Editing a minibinder against a Myxococcaceae acetyltransferase

The target is an acetyltransferase from Myxococcaceae, possibly a single domain of it: MGPNALSFYRTARRLRAAGVPLLPQVLSTLGERLHQTRLDLRAQLGEGVELGYGGIGVVVAPGVHVGPRTFLCQNVTLGERPDAPGVPRLGADVMVGAGAMVLGPVTVGDHAEIGANAVVTEDVPPGAVVAGVPARILRRKPLPPAPATV

The starting binder is: GGKISLEEAKEILKLLIEPAKKFDDEEIIELAFEGAYYLVNNQNFSEEDKKKMKKVISEAEKKLIERIRRKR

The two are predicted to dock like this:
């Protein structure tokens, strides 16, 4: 099993943070070409984030934040929308279903689930399960206790 | 710090060189090897280690470019 798109992304991010020129972009380009992804190095993908099917079709715009352990299925887009400046911020332990689009300056709370092919253009509360175009809340999950963080 | 250990450099070198074998695009292969040479030249490796790594890199690049030039 060879490196996946996240291996290239994480290595490139580490080198960029260390101030190493050239290599971050080289690794990013190779990873994107090999795995059919677009993972902008200015995005922040938290620890334990995983991509479905090696990241096929995943697009993450510059500045996007994705919290730890969040899962992005294939063909997910996290990006801008023309009529609202800004990009999404996703919390921890979010599940983003295949083909879903999260667009604009929205916050997706911890433990939310976004249904396949949903189009999210408004904030999603923690633990909410949303679906549809535009996405609407279908239900709320019981939430685990919040982690002790500052 | 911003320094890469010899072991880290070897791992990064694998990420640059091994996937390049899957491309049919000479420009992408050349980009990968430009990155590999940059890595070797710009870290605090001994001159002996640099020579060894450059030899491996050069042999790998030659093999891949020859492969592409033999395709129709």

All structures and outcomes here are computed predictions about the binding interface, and none is measured.

1. Binder Ile28, in the second helix, rests on target Arg33, while loop residue Ser46 has no steady contact. Does the Ile28Tyr, Ser46Ala variant outperform the starting binder? Yes, it is predicted to bind better. Tyr28 covers target Leu30 and Leu34 as well as Arg33, and binder Glu27 gains a salt bridge to Arg33. Ala46 stays off the interface, so the wider nonpolar contact is the likelier cause, though neither edit is tested alone. Both enter the parent sequence, the best design so far, on which each new step builds.

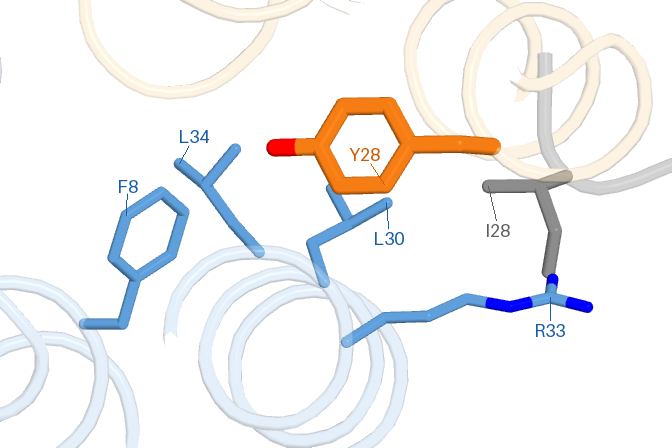
Ile28Tyr beside target Phe8, Leu30, Arg33 and Leu34, with the old side chain gray, the new one orange and the target's residues blue. The close-ups each come from a single predicted structure, whose polar contacts are dashed; the text counts only contacts that most of the models share.

2. Binder Leu15, in the first helix, sits among target Pro3, Ser7, Phe8, Thr11 and Leu27. In the second helix, Glu27 pairs with target Arg33, Leu31 meets target Val26, Thr29 and Leu30, and Leu39 meets target Leu23. After Leu15Phe, Glu27Pro, Leu31Met and Leu39Ser, is binding more or less avid? Far less avid, the prediction suggests, and the edits are dropped. No reliable pose emerges. A ring may crowd the site at 15 and proline may distort the helix, but the causes cannot be separated.

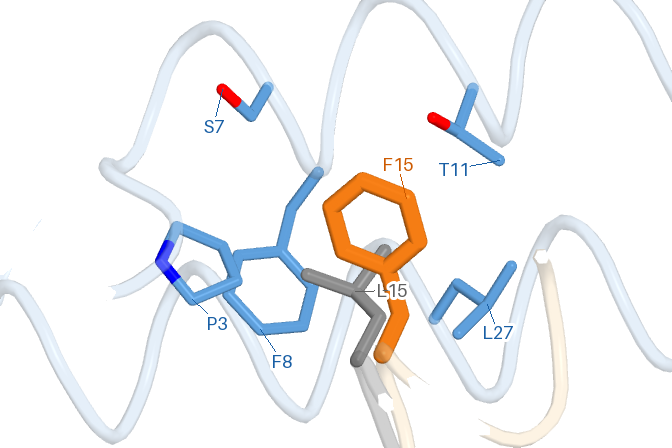
Leu15Phe with target Pro3, Ser7, Phe8, Thr11 and Leu27.

3. Binder Leu16, in the first helix, touches target Leu27, and loop residue Asp24 has no lasting partner. Could Leu16Phe and Asp24Asn cost the binder some grip? Yes, the predicted grip loosens sharply, so the parent sequence stays. The variant cannot be placed with confidence, leaving no contacts to explain the loss.

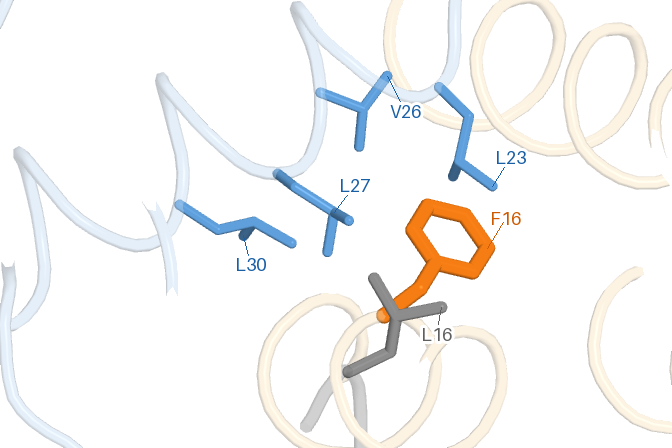
Leu16Phe with target Leu23, Val26, Leu27 and Leu30.

4. Binder Pro19, in the first helix, lies against target Pro3 and Leu34, while Lys51, in the third, is off the interface. What do Pro19Ala and Lys51Glu do to affinity? They greatly reduce predicted affinity and are set aside. Ala19 meets target Phe8 instead, and Glu51 finds no partner. Binder Glu8 gains a salt bridge to target Arg14 as binder Glu27 loses its bridge to target Arg33. These exchanges do not explain so large a drop.

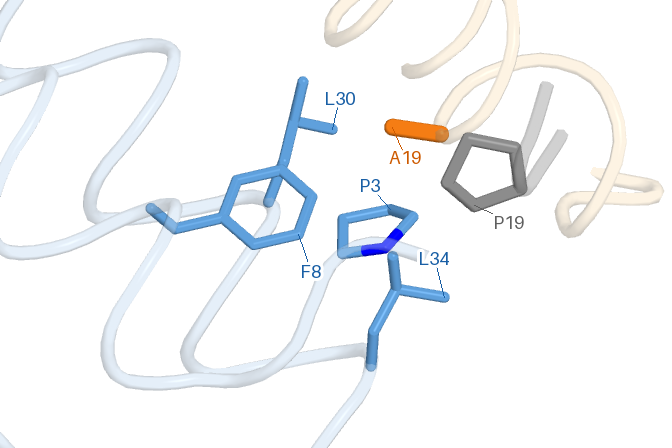
Pro19Ala with target Pro3, Phe8, Leu30 and Leu34.

5. Binder Lys3, in the opening loop, touches target Val20, and binder Leu16, Glu27 and Leu39 meet target Leu27, Arg33 and Leu23 respectively. Would Lys3Glu, Leu16Phe, Glu27Gln and Leu39Tyr leave it binding any differently? Yes, much more weakly in the prediction, and none is kept. There is no trustworthy pose. Glutamine cannot form a salt bridge and tyrosine needs more room than leucine, but either explanation is a guess.

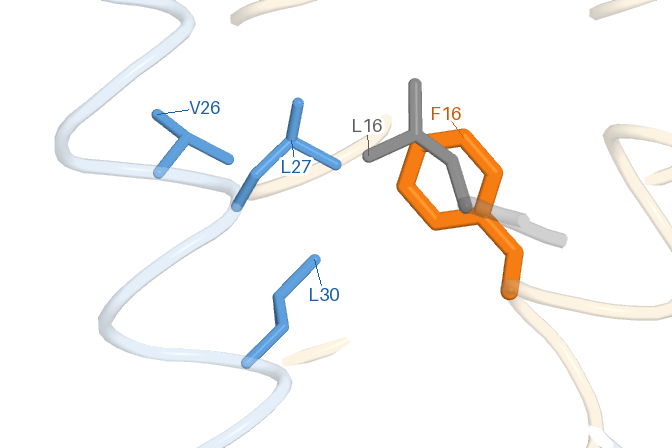
Leu16Phe with target Val26, Leu27 and Leu30, the variant laid onto the earlier design's pose.

6. Neither Gly1, at the binder's tip, nor its first-helix Lys22 steadily touches the target. Does the Gly1Ser, Lys22Gln variant bind more tightly or more loosely? Neither; it is predicted to bind about as well, and the parent sequence is retained. Ser1 only grazes target Ala18 and Gln22 has no steady partner, which fits the unchanged outcome.

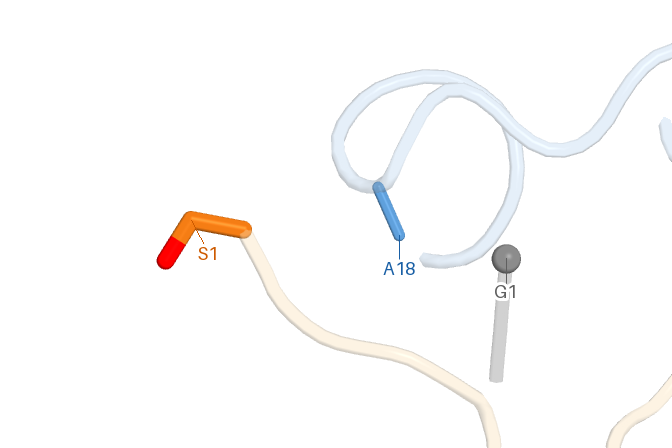
Gly1Ser near target Ala18, the old binder laid onto the new pose.

7. Binder Leu15 occupies the site around target Phe8 and Thr11, loop residue Asp25 pairs with target Arg33, and binder Leu31 and Leu39 cover target Val26 and Leu23 respectively. Is it correct that Leu15Tyr, Asp25Leu, Leu31Ile and Leu39Val improve on the parent sequence? No, the variant is predicted to do far worse and is discarded. Its pose is uncertain. It loses an acid and gains two beta-branched residues, which suit helices less well than leucine, and any of its edits could be responsible.

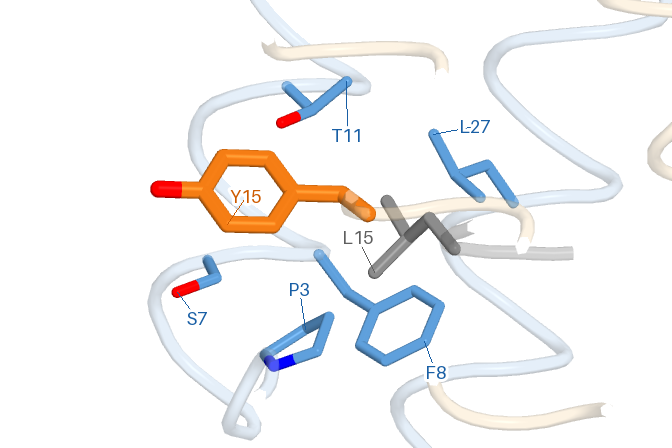
Leu15Tyr with target Pro3, Ser7, Phe8, Thr11 and Leu27.

8. Binder Ile12, in the first helix, touches target Leu15, binder Leu15 and Leu16 share target Leu27, and binder Ala32, in the second helix, meets target Leu30. After Ile12Leu, Leu15Ile, Leu16Met and Ala32Ser, does avidity rise or fall? Predicted avidity falls steeply, so the parent sequence stands. No dependable pose is found. Each swap is conservative, which suggests that side-chain shape matters here as well as greasiness.

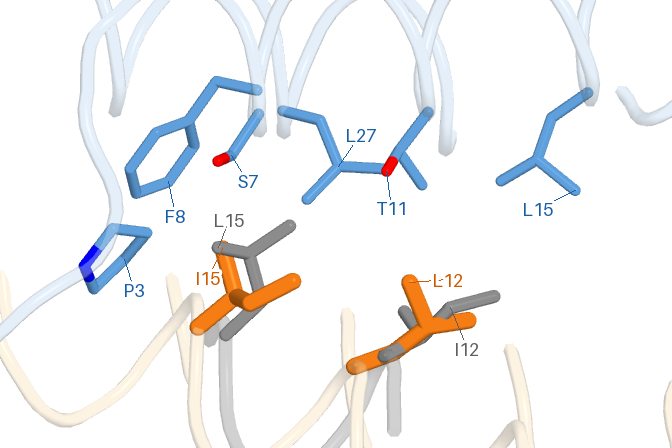
Leu15Ile and Ile12Leu with target Pro3, Ser7, Phe8, Thr11, Leu15 and Leu27, the variant laid onto the earlier design's pose.

9. Binder Ile12 lies on target Leu15, and binder Glu27 pairs with target Arg33. Could Ile12Glu and Glu27Tyr loosen the grip? Yes, the modelled grip is far weaker, and both are rejected. The binder docks differently: Glu12 lies against target Pro21, Leu22 and Leu23, hydrogen bonding to the backbone of the last two, while Tyr27 meets target Pro3 and hydrogen bonds to target Ser7. Putting a charge on a nonpolar contact while removing a salt bridge plausibly undoes the original arrangement.

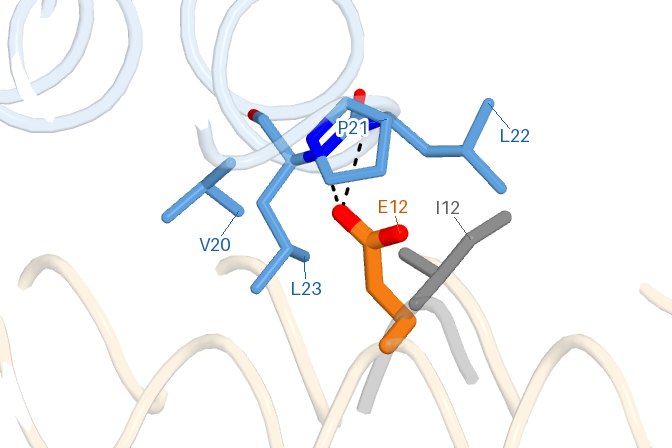
Ile12Glu with target Val20, Pro21, Leu22 and Leu23, the old binder laid onto the new pose.

10. Binder Asp25 bridges to target Arg33, and binder Leu31 rests on target Val26, Thr29 and Leu30. What do Asp25Trp and Leu31Tyr do to affinity? They lower predicted affinity greatly and go no further. Trp25 reaches target Leu34, but Tyr31 only brushes target Val26, and binder Glu27 also loses its bridge. The rings apparently cannot make up for the leucine's fit and the acids' pairing with Arg33.

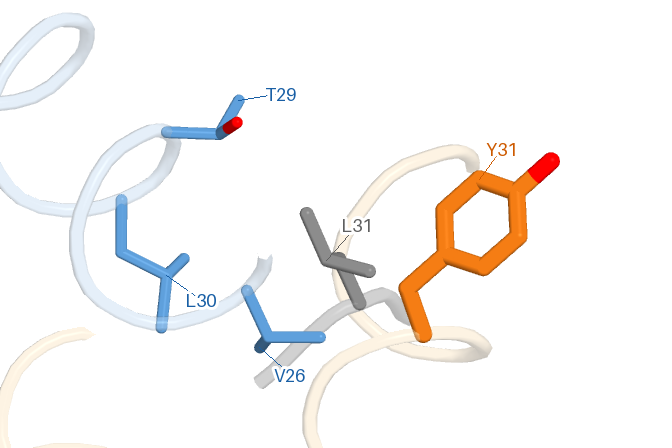
Leu31Tyr with target Val26, Thr29 and Leu30.

11. Binder Lys3 touches target Val20, binder Leu16 target Leu27, binder Pro19 target Pro3 and Leu34, and binder Tyr28 target Leu30, Arg33 and Leu34. Would Lys3Pro, Leu16Phe, Pro19Ala and Tyr28Met change binding? Yes, it is predicted to be stronger, and all four join the parent sequence. Phe16 spans target Leu23, Leu27 and Leu30, Ala19 meets target Phe8, and Met28 retains target Leu30 and Arg33. The backbones of binder Gly2 and Pro3 hydrogen bond to target Arg14, though binder Glu27 loses its salt bridge. Fuller packing and an anchored loop may explain the gain. Leu16Phe and Pro19Ala both appeared in poor variants earlier, so their effect seems to depend on the accompanying edits.

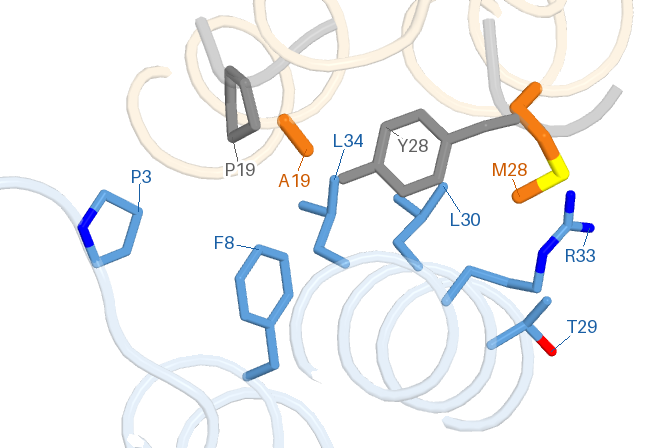
Tyr28Met and Pro19Ala with target Pro3, Phe8, Thr29, Leu30, Arg33 and Leu34.

12. Binder Ile12 touches target Thr11 and Leu15, and binder Ala19 target Phe8. Loop residue Phe23 covers target Leu30, Arg33 and Leu34, and second-helix Tyr38 covers target Pro21, Leu22 and Leu23. With Ile12Thr, Ala19Phe, Phe23Leu and Tyr38Ile, is binding tighter or looser? Far looser, by prediction, so the parent sequence is unchanged. No pose is convincing. Two broad aromatic contacts are replaced and a ring at 19 may not fit, but no single cause is isolated.

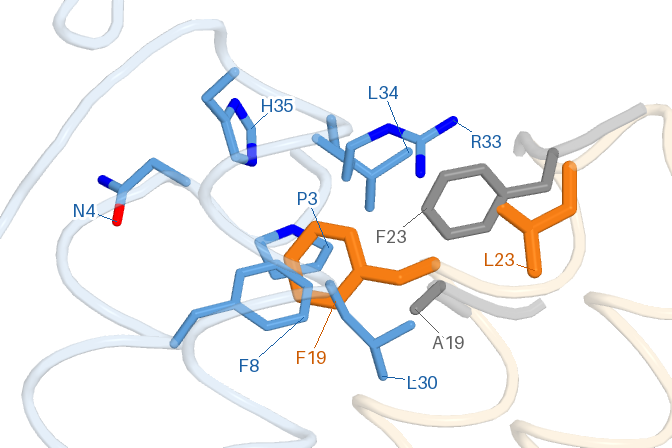
Ala19Phe and Phe23Leu with target Pro3, Asn4, Phe8, Leu30, Arg33, Leu34 and His35, the variant laid onto the earlier design's pose.

13. The backbone of binder Gly1 now hydrogen bonds to target Arg14, and binder Lys22 skims target Gly2, Pro3 and Leu34. Do Gly1Ser and Lys22Gln outperform this parent sequence? Yes, predicted binding improves, and both are carried forward. Ser1 only grazes target Arg14 and Ala17, while Gln22 settles against target Gly2 and Leu34. The same pair was neutral in step 6, so the intervening edits may have brought position 22 close enough for an uncharged side chain to pack.

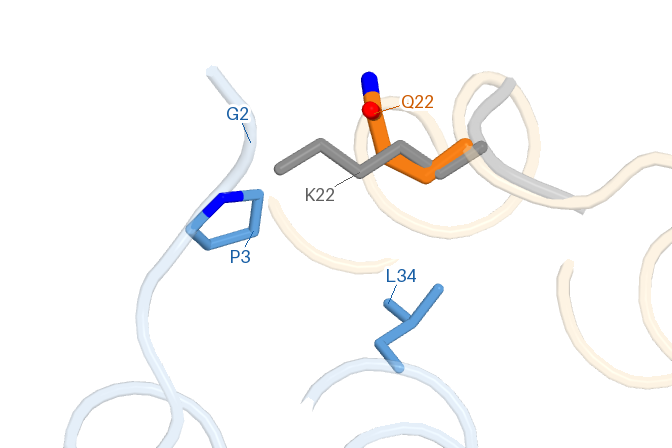
Lys22Gln with target Gly2, Pro3 and Leu34.

14. Binder Met28 lies on target Leu30 and Arg33, while third-helix Glu47 has no steady contact. After Met28Tyr and Glu47Lys, does the binder hold on more or less avidly? Much less avidly in the prediction, and neither edit is kept. Tyr28 barely reaches target Val26 and Thr29, Lys47 stays clear, and binder Asp25 loses its bridge to target Arg33. Tyrosine suited step 1, so perhaps it no longer fits beside Phe16 and Ala19, although the charge reversal could also contribute.

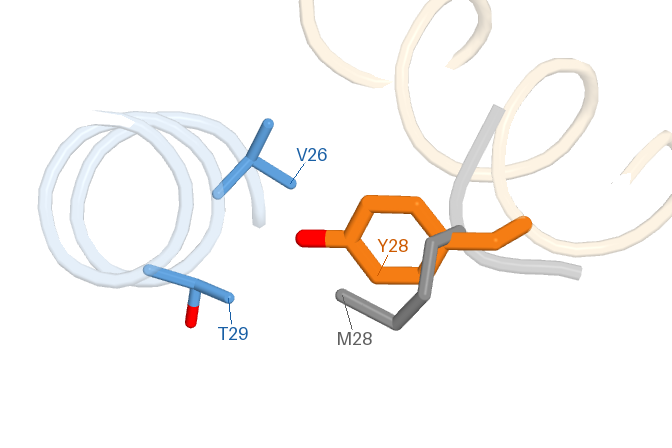
Met28Tyr with target Val26 and Thr29, the old binder laid onto the new pose.

15. Binder Leu31 touches target Val26 and Leu30, and binder Ala32 also meets Leu30. Could Leu31Ile and Ala32Val cost some grip? Yes, a great deal of the predicted grip, so both are dropped. The pose becomes unreliable. Adjacent beta-branched residues may strain the helix, and valine may be too large for alanine's place.

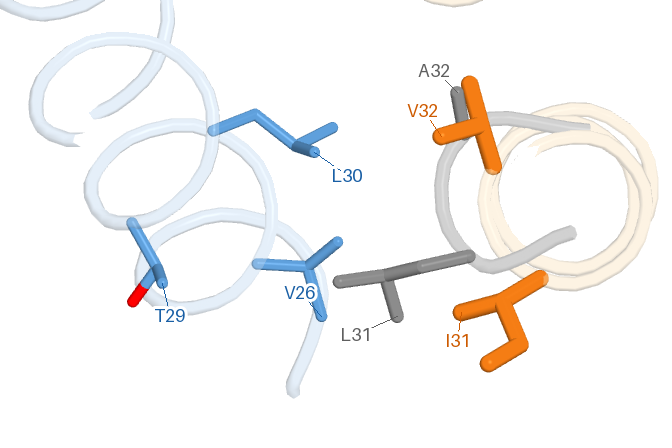
Leu31Ile and Ala32Val with target Val26, Thr29 and Leu30.

16. Binder Glu8, in the first helix, forms a salt bridge with target Arg14, and binder Phe23 covers target Leu30, Arg33 and Leu34. What do Glu8Gln and Phe23His do to affinity? Predicted affinity drops sharply, and the parent sequence stays. No firm pose remains. Both edits roughly preserve shape, so the lost charge or the more polar ring is the likely cause.

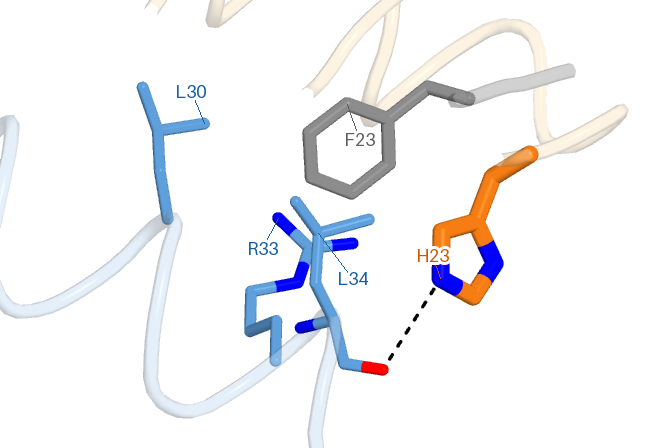
Phe23His with target Leu30, Arg33 and Leu34.

17. Binder Glu8 pairs with target Arg14, first-helix Glu18 touches target Pro3, and binder Phe23 and Tyr38 cover the patches around target Leu34 and Leu22 respectively. Would Glu8Tyr, Glu18Leu, Phe23Met and Tyr38Asn make a difference? Yes, modelled binding is far weaker, and the edits are discarded. The variant has no credible pose. Losing a salt bridge and both rings at once may be too much, though the blame cannot be divided.

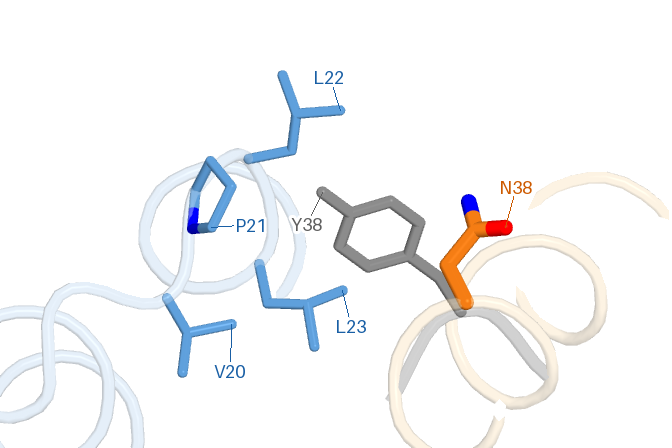
Tyr38Asn with target Val20, Pro21, Leu22 and Leu23, the variant laid onto the earlier design's pose.

18. Binder Glu8 bridges to target Arg14, and second-helix Asn42 lightly touches target Val20 and Pro21. Does the Glu8Asp, Asn42Asp variant bind more tightly or more loosely? More loosely, according to the prediction, so it is not adopted. Asp8 scarcely reaches Arg14, Asp42 has no steady partner, and the binder's opening loop loses its backbone hydrogen bonds to Arg14. Aspartate keeps the charge but is one carbon shorter, which suggests that reach matters too.

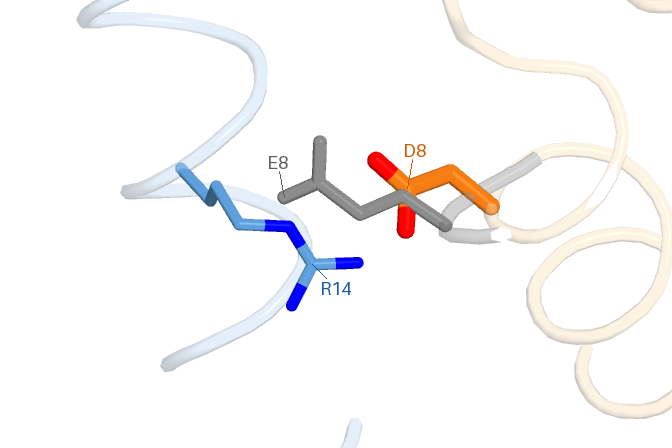
Glu8Asp with target Arg14.

19. The backbone of binder Gly2 hydrogen bonds to target Arg14, and binder Met28 rests on target Leu30 and Arg33. Do Gly2Gln and Met28Gln outperform the parent sequence? No, they are predicted to do far worse and are left out. Gln2 keeps the backbone bond, but Gln28 leaves Leu30 and only brushes Arg33, and binder Asp25 loses its salt bridge. A polar amide is probably a poor substitute for methionine against leucine.

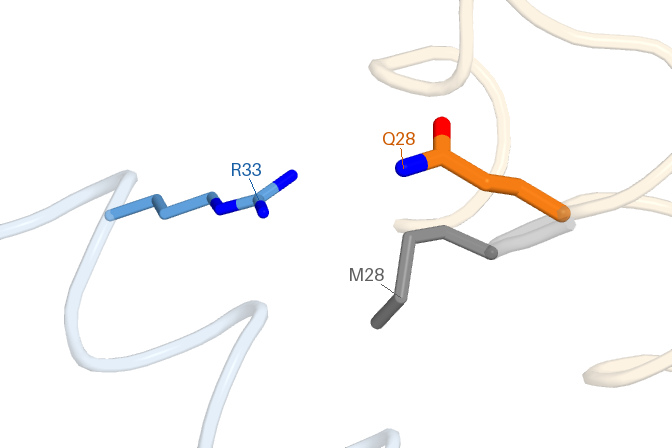
Met28Gln with target Arg33, the old binder laid onto the new pose.

The best design overall comes from step 13 and carries Gly1Ser, Lys3Pro, Leu16Phe, Pro19Ala, Lys22Gln, Ile28Met and Ser46Ala. It has a confidently modelled interface and is predicted to bind far better than the starting binder.

Its sequence is: SGPISLEEAKEILKLFIEAAKQFDDEEMIELAFEGAYYLVNNQNFAEEDKKKMKKVISEAEKKLIERIRRKR

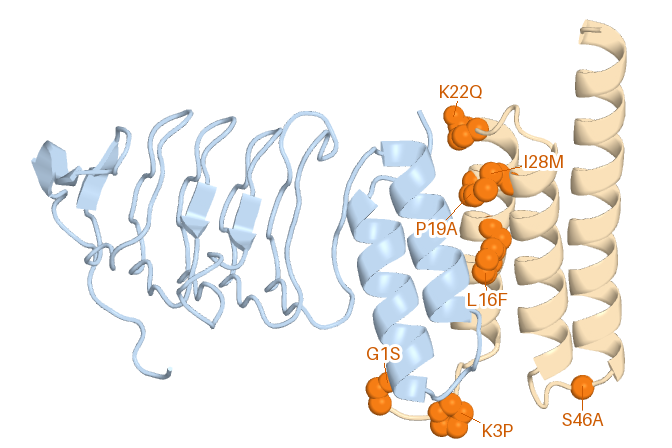
The whole final complex, with the target pale blue, the binder pale orange and the side chains that differ from the start shown as orange spheres.

What, then, does this target want from a binder? The predictions favor closely fitted nonpolar side chains across its helical face. On the binder's first helix, that means Ile12 against target Thr11 and Leu15, Leu15 against target Phe8 and its neighbors, and Phe16 across target Leu23, Leu27 and Leu30, alongside a small Ala19 and a neutral Gln22. Binder Phe23, Met28, Leu31 and Ala32 surround target Leu30, while binder Tyr38 and Leu39 cover the patch from target Pro21 to Leu23.

The predictions also favor partners for the target's arginines. Target Arg14 takes the long acid of binder Glu8 and backbone hydrogen bonds from binder Gly2 and Pro3, and target Arg33 takes binder Asp25.

They disfavor variants that remove or shorten those acids, put polar groups at binder positions 12, 23 or 28, give up the rings at 23 and 38, or reshape Leu15, Leu31 and Ala32. Every edit is tested in company, so these preferences are inferences, and an edit that fares poorly in one combination may still suit another.